Interviewer: The target is the copper chaperone NosL from Flavobacteriaceae: MKYTSILLISLLILGGCKIDSDPINYGSDACHYCSMTIVDKQHATEYVTDTGKAFKFDAIECMMNDLKDTNDTKIALFLVNDFENPGQLINGTKATYLISKNITSPMGGNLSAFENRAAADSVQSELQGELFTWEELKKRLTNQ

The starting nanobody, numbered sequentially, is: EVQLVESGGGLVQAGGSLRLSCVASGITIENHNLAWYRQPPGNERDWVATIVLRYTLYADSVKGRFTVSRDNAKNTLYLQMNSLEPEDTATYYCWDYNNRIWGQGTLVTVSS

Predicted complex (target, then binder):
């Protein structure tokens, strides 16, 4: 019993995790913030803590709202879907964000994310709206 | 009640074409964000195409072969599928982002 318990603990320690994304199981995973089933590949998001735990959301605004409530600075990855390439999670801190009344998002924030500014500019020219960096978006959504 | 009903699926030879329809009832889909998804046998549902106003967007695997469009007078979303390949075999679903509702699906089988 002693050696079995030590072996299990040792295996957990030796099996240290690489910090990486966890695949979103669309149609079965639930949003951590609003509890709705995650189905929308264009808007779903994820953050991963520095211990490797993933939290999944059906929208950018849900993830940002959860981050307000957790007050947790130990997040290793902020991941968003690229609106123009759904199903591929990109680095949310380097993405460009668009709020456009013409783009419907799951929780009504009308937020979408793009791999770079040029991609977002192109969509903005067609669908209107306002562009943000990650930091500008954080301030807008948490500003009081 | 809001409903989306797909039709136009069937068996087709590789290299062939099909046009899928998604007819909406209980709502008007003009200005809605709409998409096509597909579910290959034994796999998860994959995104195919999105339409927002006149803006259209396609998965890399279908780009240049598939065209999404809508006819507001008929309250219908279309997917024109050309140069079909066996890998396109799936049940195709329309999705309305505004109402968060799926259609019931239409099966497309592409034989080699």

Where do they meet?

Designer: Mostly on target loops, around Thr37 to Gln42, Phe83 to Pro86 and Asn102 to Pro106, plus a helix bearing Val123, Glu126 and Leu127. The nanobody uses all three CDR loops and some framework. The structures are predicted, and each effect comes from comparing computed interfaces, with nothing measured.

Interviewer: What does changing the binder's arginine 100 to tryptophan do?

Designer: Predicted affinity falls. In CDR3, arginine touches the target's Met36 and hydrogen bonds to the Thr37 backbone. Tryptophan lies against Met36, Val39 and Pro106 but loses that bond, and the extra nonpolar contact apparently does not compensate.

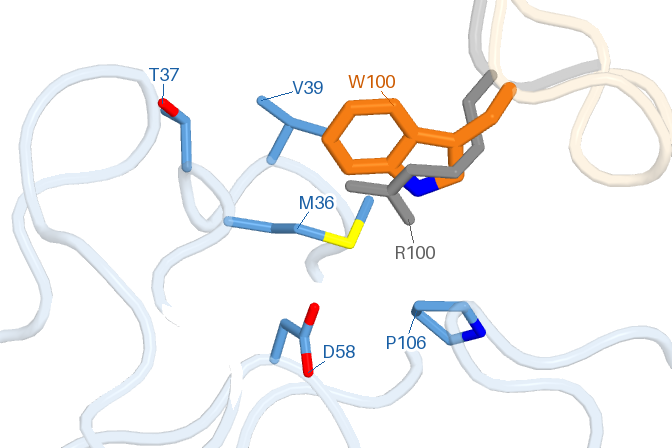
Arginine 100 to tryptophan near Met36, Thr37, Val39 and Pro106, with the old side chain gray, the new orange and target residues blue. Here and below, any dashes link polar atoms that lie close in one sampled model; the text goes by what most predictions agree on, which may be fewer bonds.

Interviewer: And tyrosine 55 to aspartate with tyrosine 97 to proline?

Designer: Predicted affinity drops sharply, and the mutant cannot be placed reliably. Tyr55 in CDR2 covers the target helix and hydrogen bonds to Glu84. Tyr97 in CDR3 touches the target's Asp40 and Thr104 and bonds to Gln42. Both rings go, and aspartate brings negative charge toward two glutamates, so either mutation could be responsible.

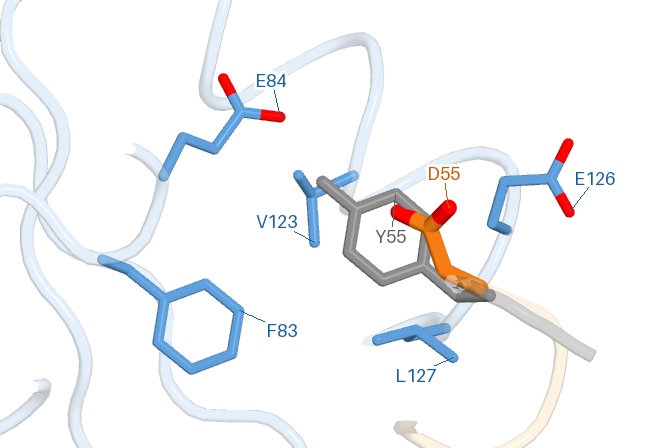
Tyrosine 55 to aspartate, overlaid on the earlier pose, near Glu84, Val123, Glu126 and Leu127.

Interviewer: What about leucine 53 to threonine with leucine 57 to methionine?

Designer: That is expected to hurt badly, leaving the binding position uncertain. In CDR2, Leu53 rests on the target's Asn102 and Leu127, and Leu57 on Phe83 and Glu84. Threonine is shorter and more polar, methionine more flexible, but their effects cannot be separated.

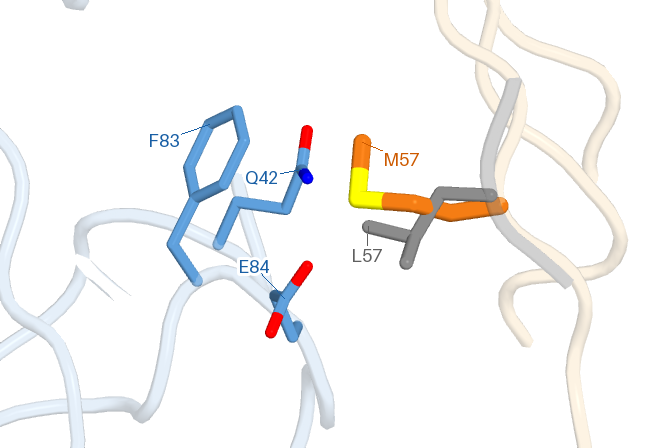
Leucine 57 to methionine beside Gln42, Phe83 and Glu84.

Interviewer: Valine 52 to glycine, together with asparagine 98 to glycine?

Designer: This is expected to be a much weaker binder, with no dependable docking. Val52 in CDR2 contacts the target's Asn102 and Leu127, while Asn98 in CDR3 hydrogen bonds to Thr104. Glycines remove both side chains and may loosen the loops.

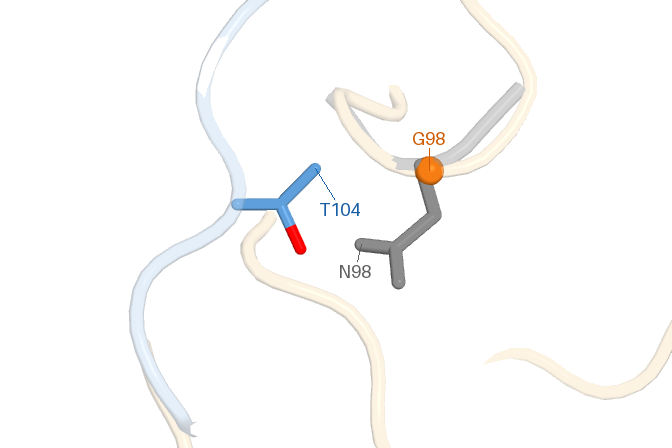
Asparagine 98 to glycine beside Thr104, overlaid on the earlier pose.

Interviewer: How does arginine 54 to serine fare?

Designer: Predicted affinity rises, and this mutant becomes the current lead. The CDR2 arginine only grazes the target's Glu126, and serine makes no lasting contact. The contacts do not explain the gain, though shedding a long, little-used side chain may help.

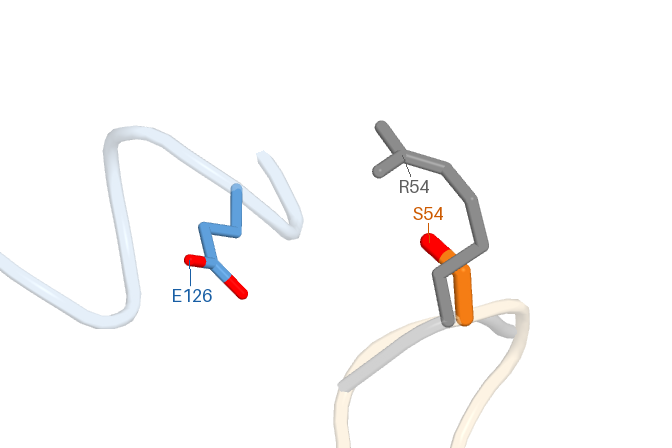
Arginine 54 to serine near Glu126.

Interviewer: On that lead, asparagine 33 to threonine?

Designer: It is predicted to be harmful. Asn33 in CDR1 hydrogen bonds to the target backbone at Asn102 and Thr104 and nestles against Ile103 and Thr104. Threonine keeps only the Thr104 bond, although the binder's Val52 picks up Ile103. The longer amide seems better suited to bridging two backbone sites.

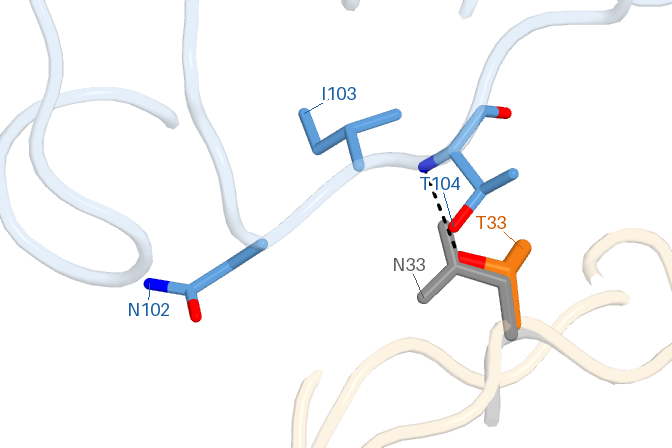
Asparagine 33 to threonine beside Asn102, Ile103 and Thr104.

Interviewer: Then asparagine 33 to leucine with leucine 57 to phenylalanine?

Designer: Predicted affinity decreases greatly, and no convincing complex emerges. Leucine's side chain cannot make Asn33's hydrogen bonds, and phenylalanine adds bulk by the target's Phe83 and Glu84. Either or both may be at fault.

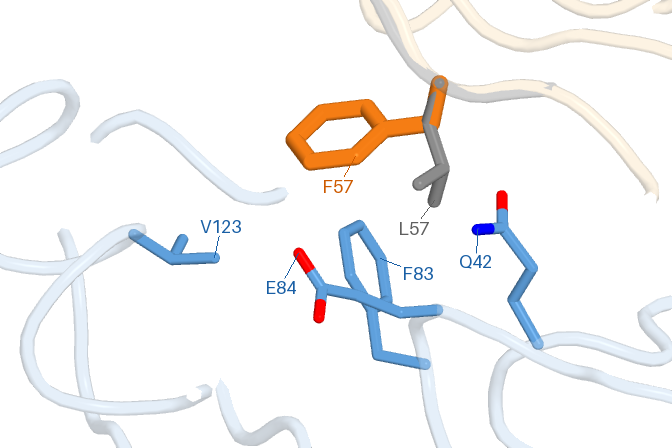
Leucine 57 to phenylalanine, overlaid on the earlier pose, near Gln42, Phe83 and Glu84.

Interviewer: Valine 52 to phenylalanine alone?

Designer: It is expected to hurt severely. Valine fits against the target's Asn102 and Leu127, whereas the mutant has no trustworthy placement. The ring is probably too large for that space.

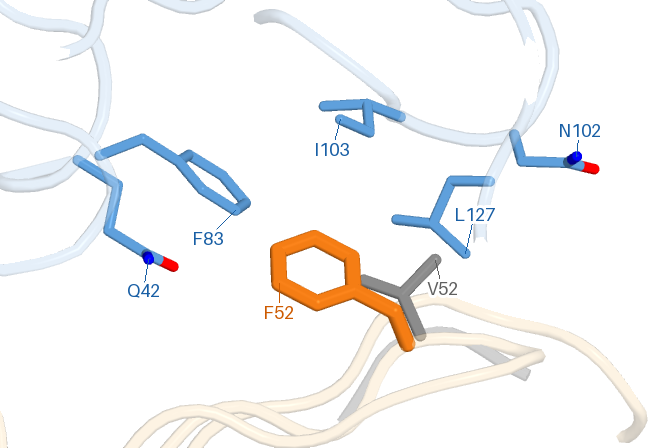
Valine 52 to phenylalanine, overlaid on the earlier pose, among Phe83, Asn102, Ile103 and Leu127.

Interviewer: And valine 52 to isoleucine with asparagine 99 to serine?

Designer: The pair is expected to help, and both join the current lead. Isoleucine keeps valine's partners with one more carbon, perhaps filling the space better. Position 99 in CDR3 has no persistent target contact either way, but neither mutation can take sole credit. The gain comes despite Leu57 losing the target's Phe83 and Arg100 losing its Thr37 bond.

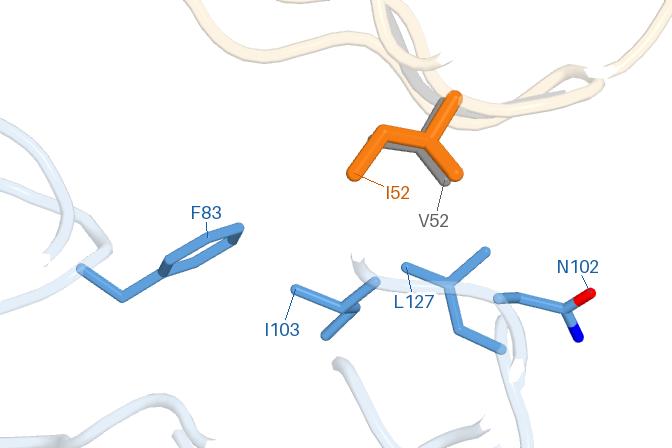
Valine 52 to isoleucine among Phe83, Asn102, Ile103 and Leu127.

Interviewer: What happens with isoleucine 52 to proline and asparagine 98 to arginine?

Designer: Predicted affinity falls steeply, and the docking becomes unreliable. Proline constrains the backbone where isoleucine meets the target's Asn102 and Leu127, while arginine puts a long, charged chain by Thr104. This mutant alone cannot apportion the loss.

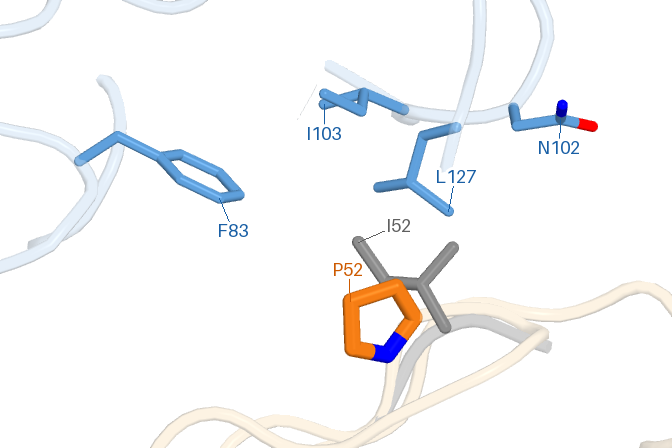
Isoleucine 52 to proline, overlaid on the earlier pose, near Phe83, Asn102, Ile103 and Leu127.

Interviewer: Arginine 100 to lysine?

Designer: That mutant is expected to be a weaker binder. Arginine here touches the target's Met36, while lysine turns to Pro106 and bonds to its backbone. Elsewhere, Ile52 gains the target's Ile103 and Tyr55 gains Phe83, but Tyr97 loses Thr104. Positive charge alone seems insufficient, so arginine's shape may matter.

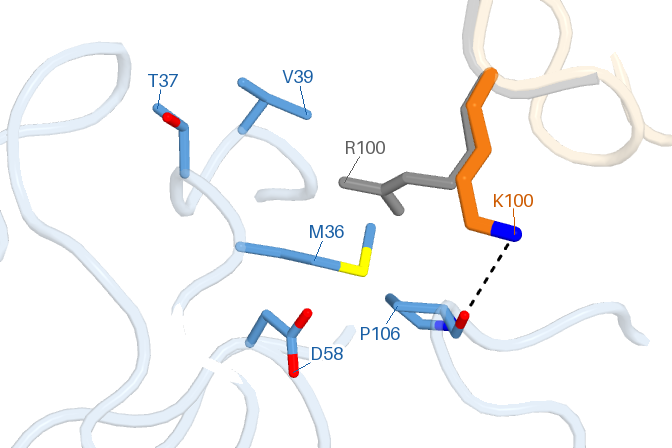
Arginine 100 to lysine near Met36, Thr37 and Pro106.

Interviewer: How about threonine 50 to histidine?

Designer: Predicted affinity decreases. Both residues at this CDR2 position touch and hydrogen bond to the target's Gln42, and histidine also reaches Phe83. The contacts give no clear reason, though crowding is possible.

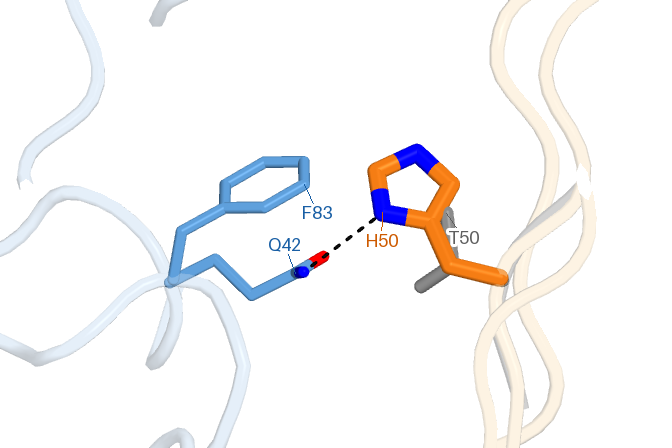
Threonine 50 to histidine beside Gln42 and Phe83.

Interviewer: And isoleucine 52 to proline by itself?

Designer: It is predicted to be very harmful, again without a reliable placement. So proline is enough for a large loss, without the arginine at 98. It likely distorts CDR2 and gives up the fit against the target's Asn102 and Leu127.

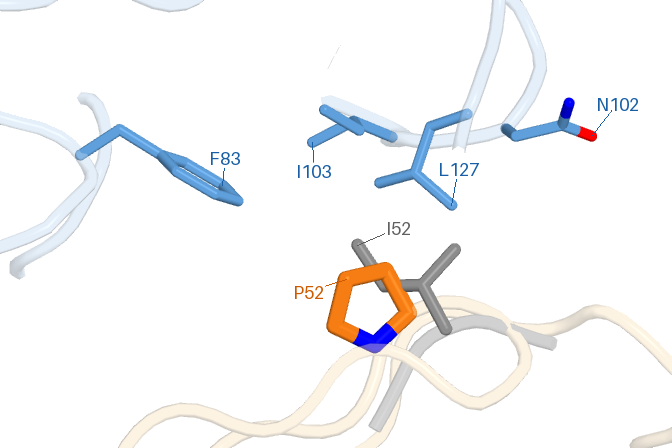
Isoleucine 52 to proline, with Phe83, Asn102, Ile103 and Leu127 around it.

Interviewer: Leucine 57 to serine?

Designer: Predicted affinity increases, making this the current lead. Leucine leans on the target's Glu84, which serine only brushes. The binder's Trp47 now reaches Glu84, and Ile52 and Tyr55 reach Phe83, suggesting that a small residue lets its neighbors settle closer. In exchange, Tyr37 loses its bond to the target's Lys41 backbone, Thr50 its packing against Gln42, and Tyr97 its contact with Thr104.

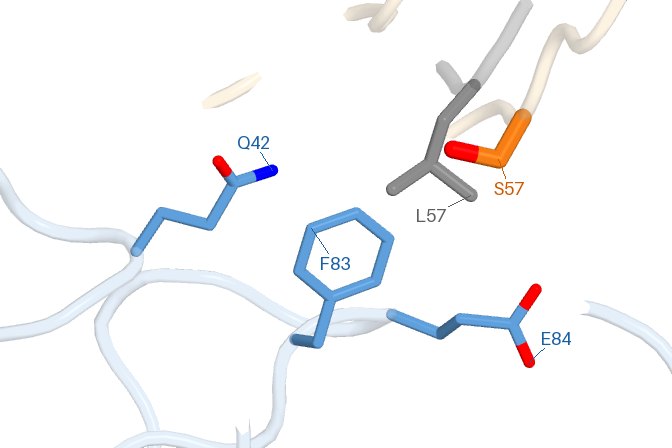
Leucine 57 to serine near Gln42, Phe83 and Glu84.

Interviewer: Tyrosine 55 to leucine?

Designer: This is expected to hurt greatly, and the complex becomes uncertain. Tyrosine spans the target's Phe83, Val123, Glu126 and Leu127 and hydrogen bonds to Glu84. Leucine has neither the broad ring nor the hydroxyl, and probably cannot do either job.

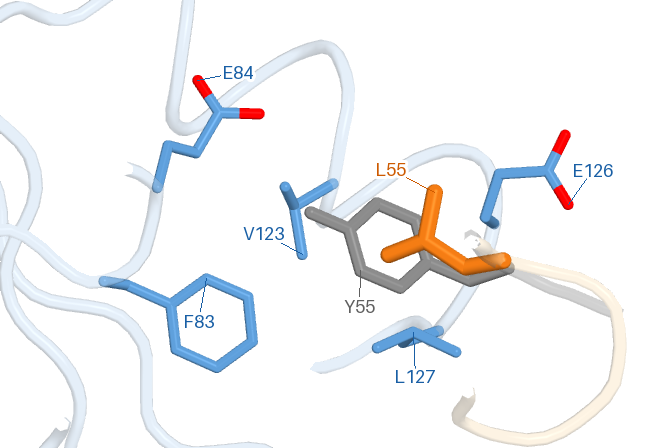
Tyrosine 55 to leucine among Phe83, Glu84, Val123, Glu126 and Leu127.

Interviewer: Which design comes out best?

Designer: The one carrying Ile52, Ser54, Ser57 and Ser99. It is confidently modelled and expected to be a much stronger binder than the start: EVQLVESGGGLVQAGGSLRLSCVASGITIENHNLAWYRQPPGNERDWVATIILSYTSYADSVKGRFTVSRDNAKNTLYLQMNSLEPEDTATYYCWDYNSRIWGQGTLVTVSS

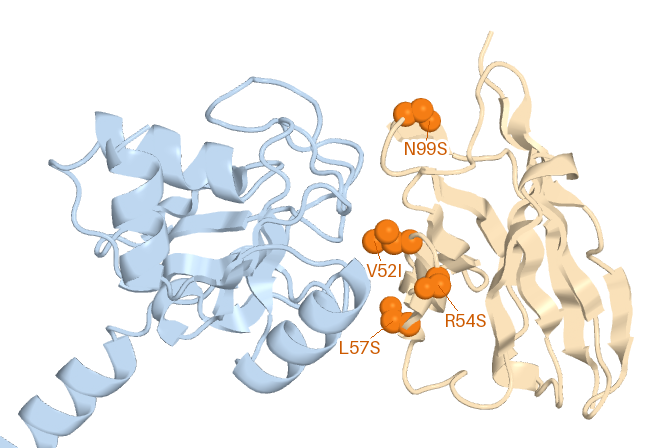
The final complex, target pale blue and binder pale orange, with changed side chains as orange spheres.

Interviewer: So what does this target want?

Designer: The predictions favor tyrosine at binder position 55, spanning the target's helix, Phe83 and Glu84; a medium, branched hydrophobe at 52 against Phe83 and Leu127; asparagine at 33 for the backbone of Asn102 and Thr104; and arginine at 100 near Thr37, whose bond returns in the final model. Serine suits 54 and 57. Leu53, Tyr97 and Asn98 also contact the target but change only in paired mutants, so their individual needs are less certain. Framework residues Tyr37, Arg45 and Trp47, with Trp95 in CDR3, complete the interface unchanged. The predictions disfavor phenylalanine or proline at 52, leucine at 55, threonine at 33, histidine at 50, and tryptophan or lysine at 100.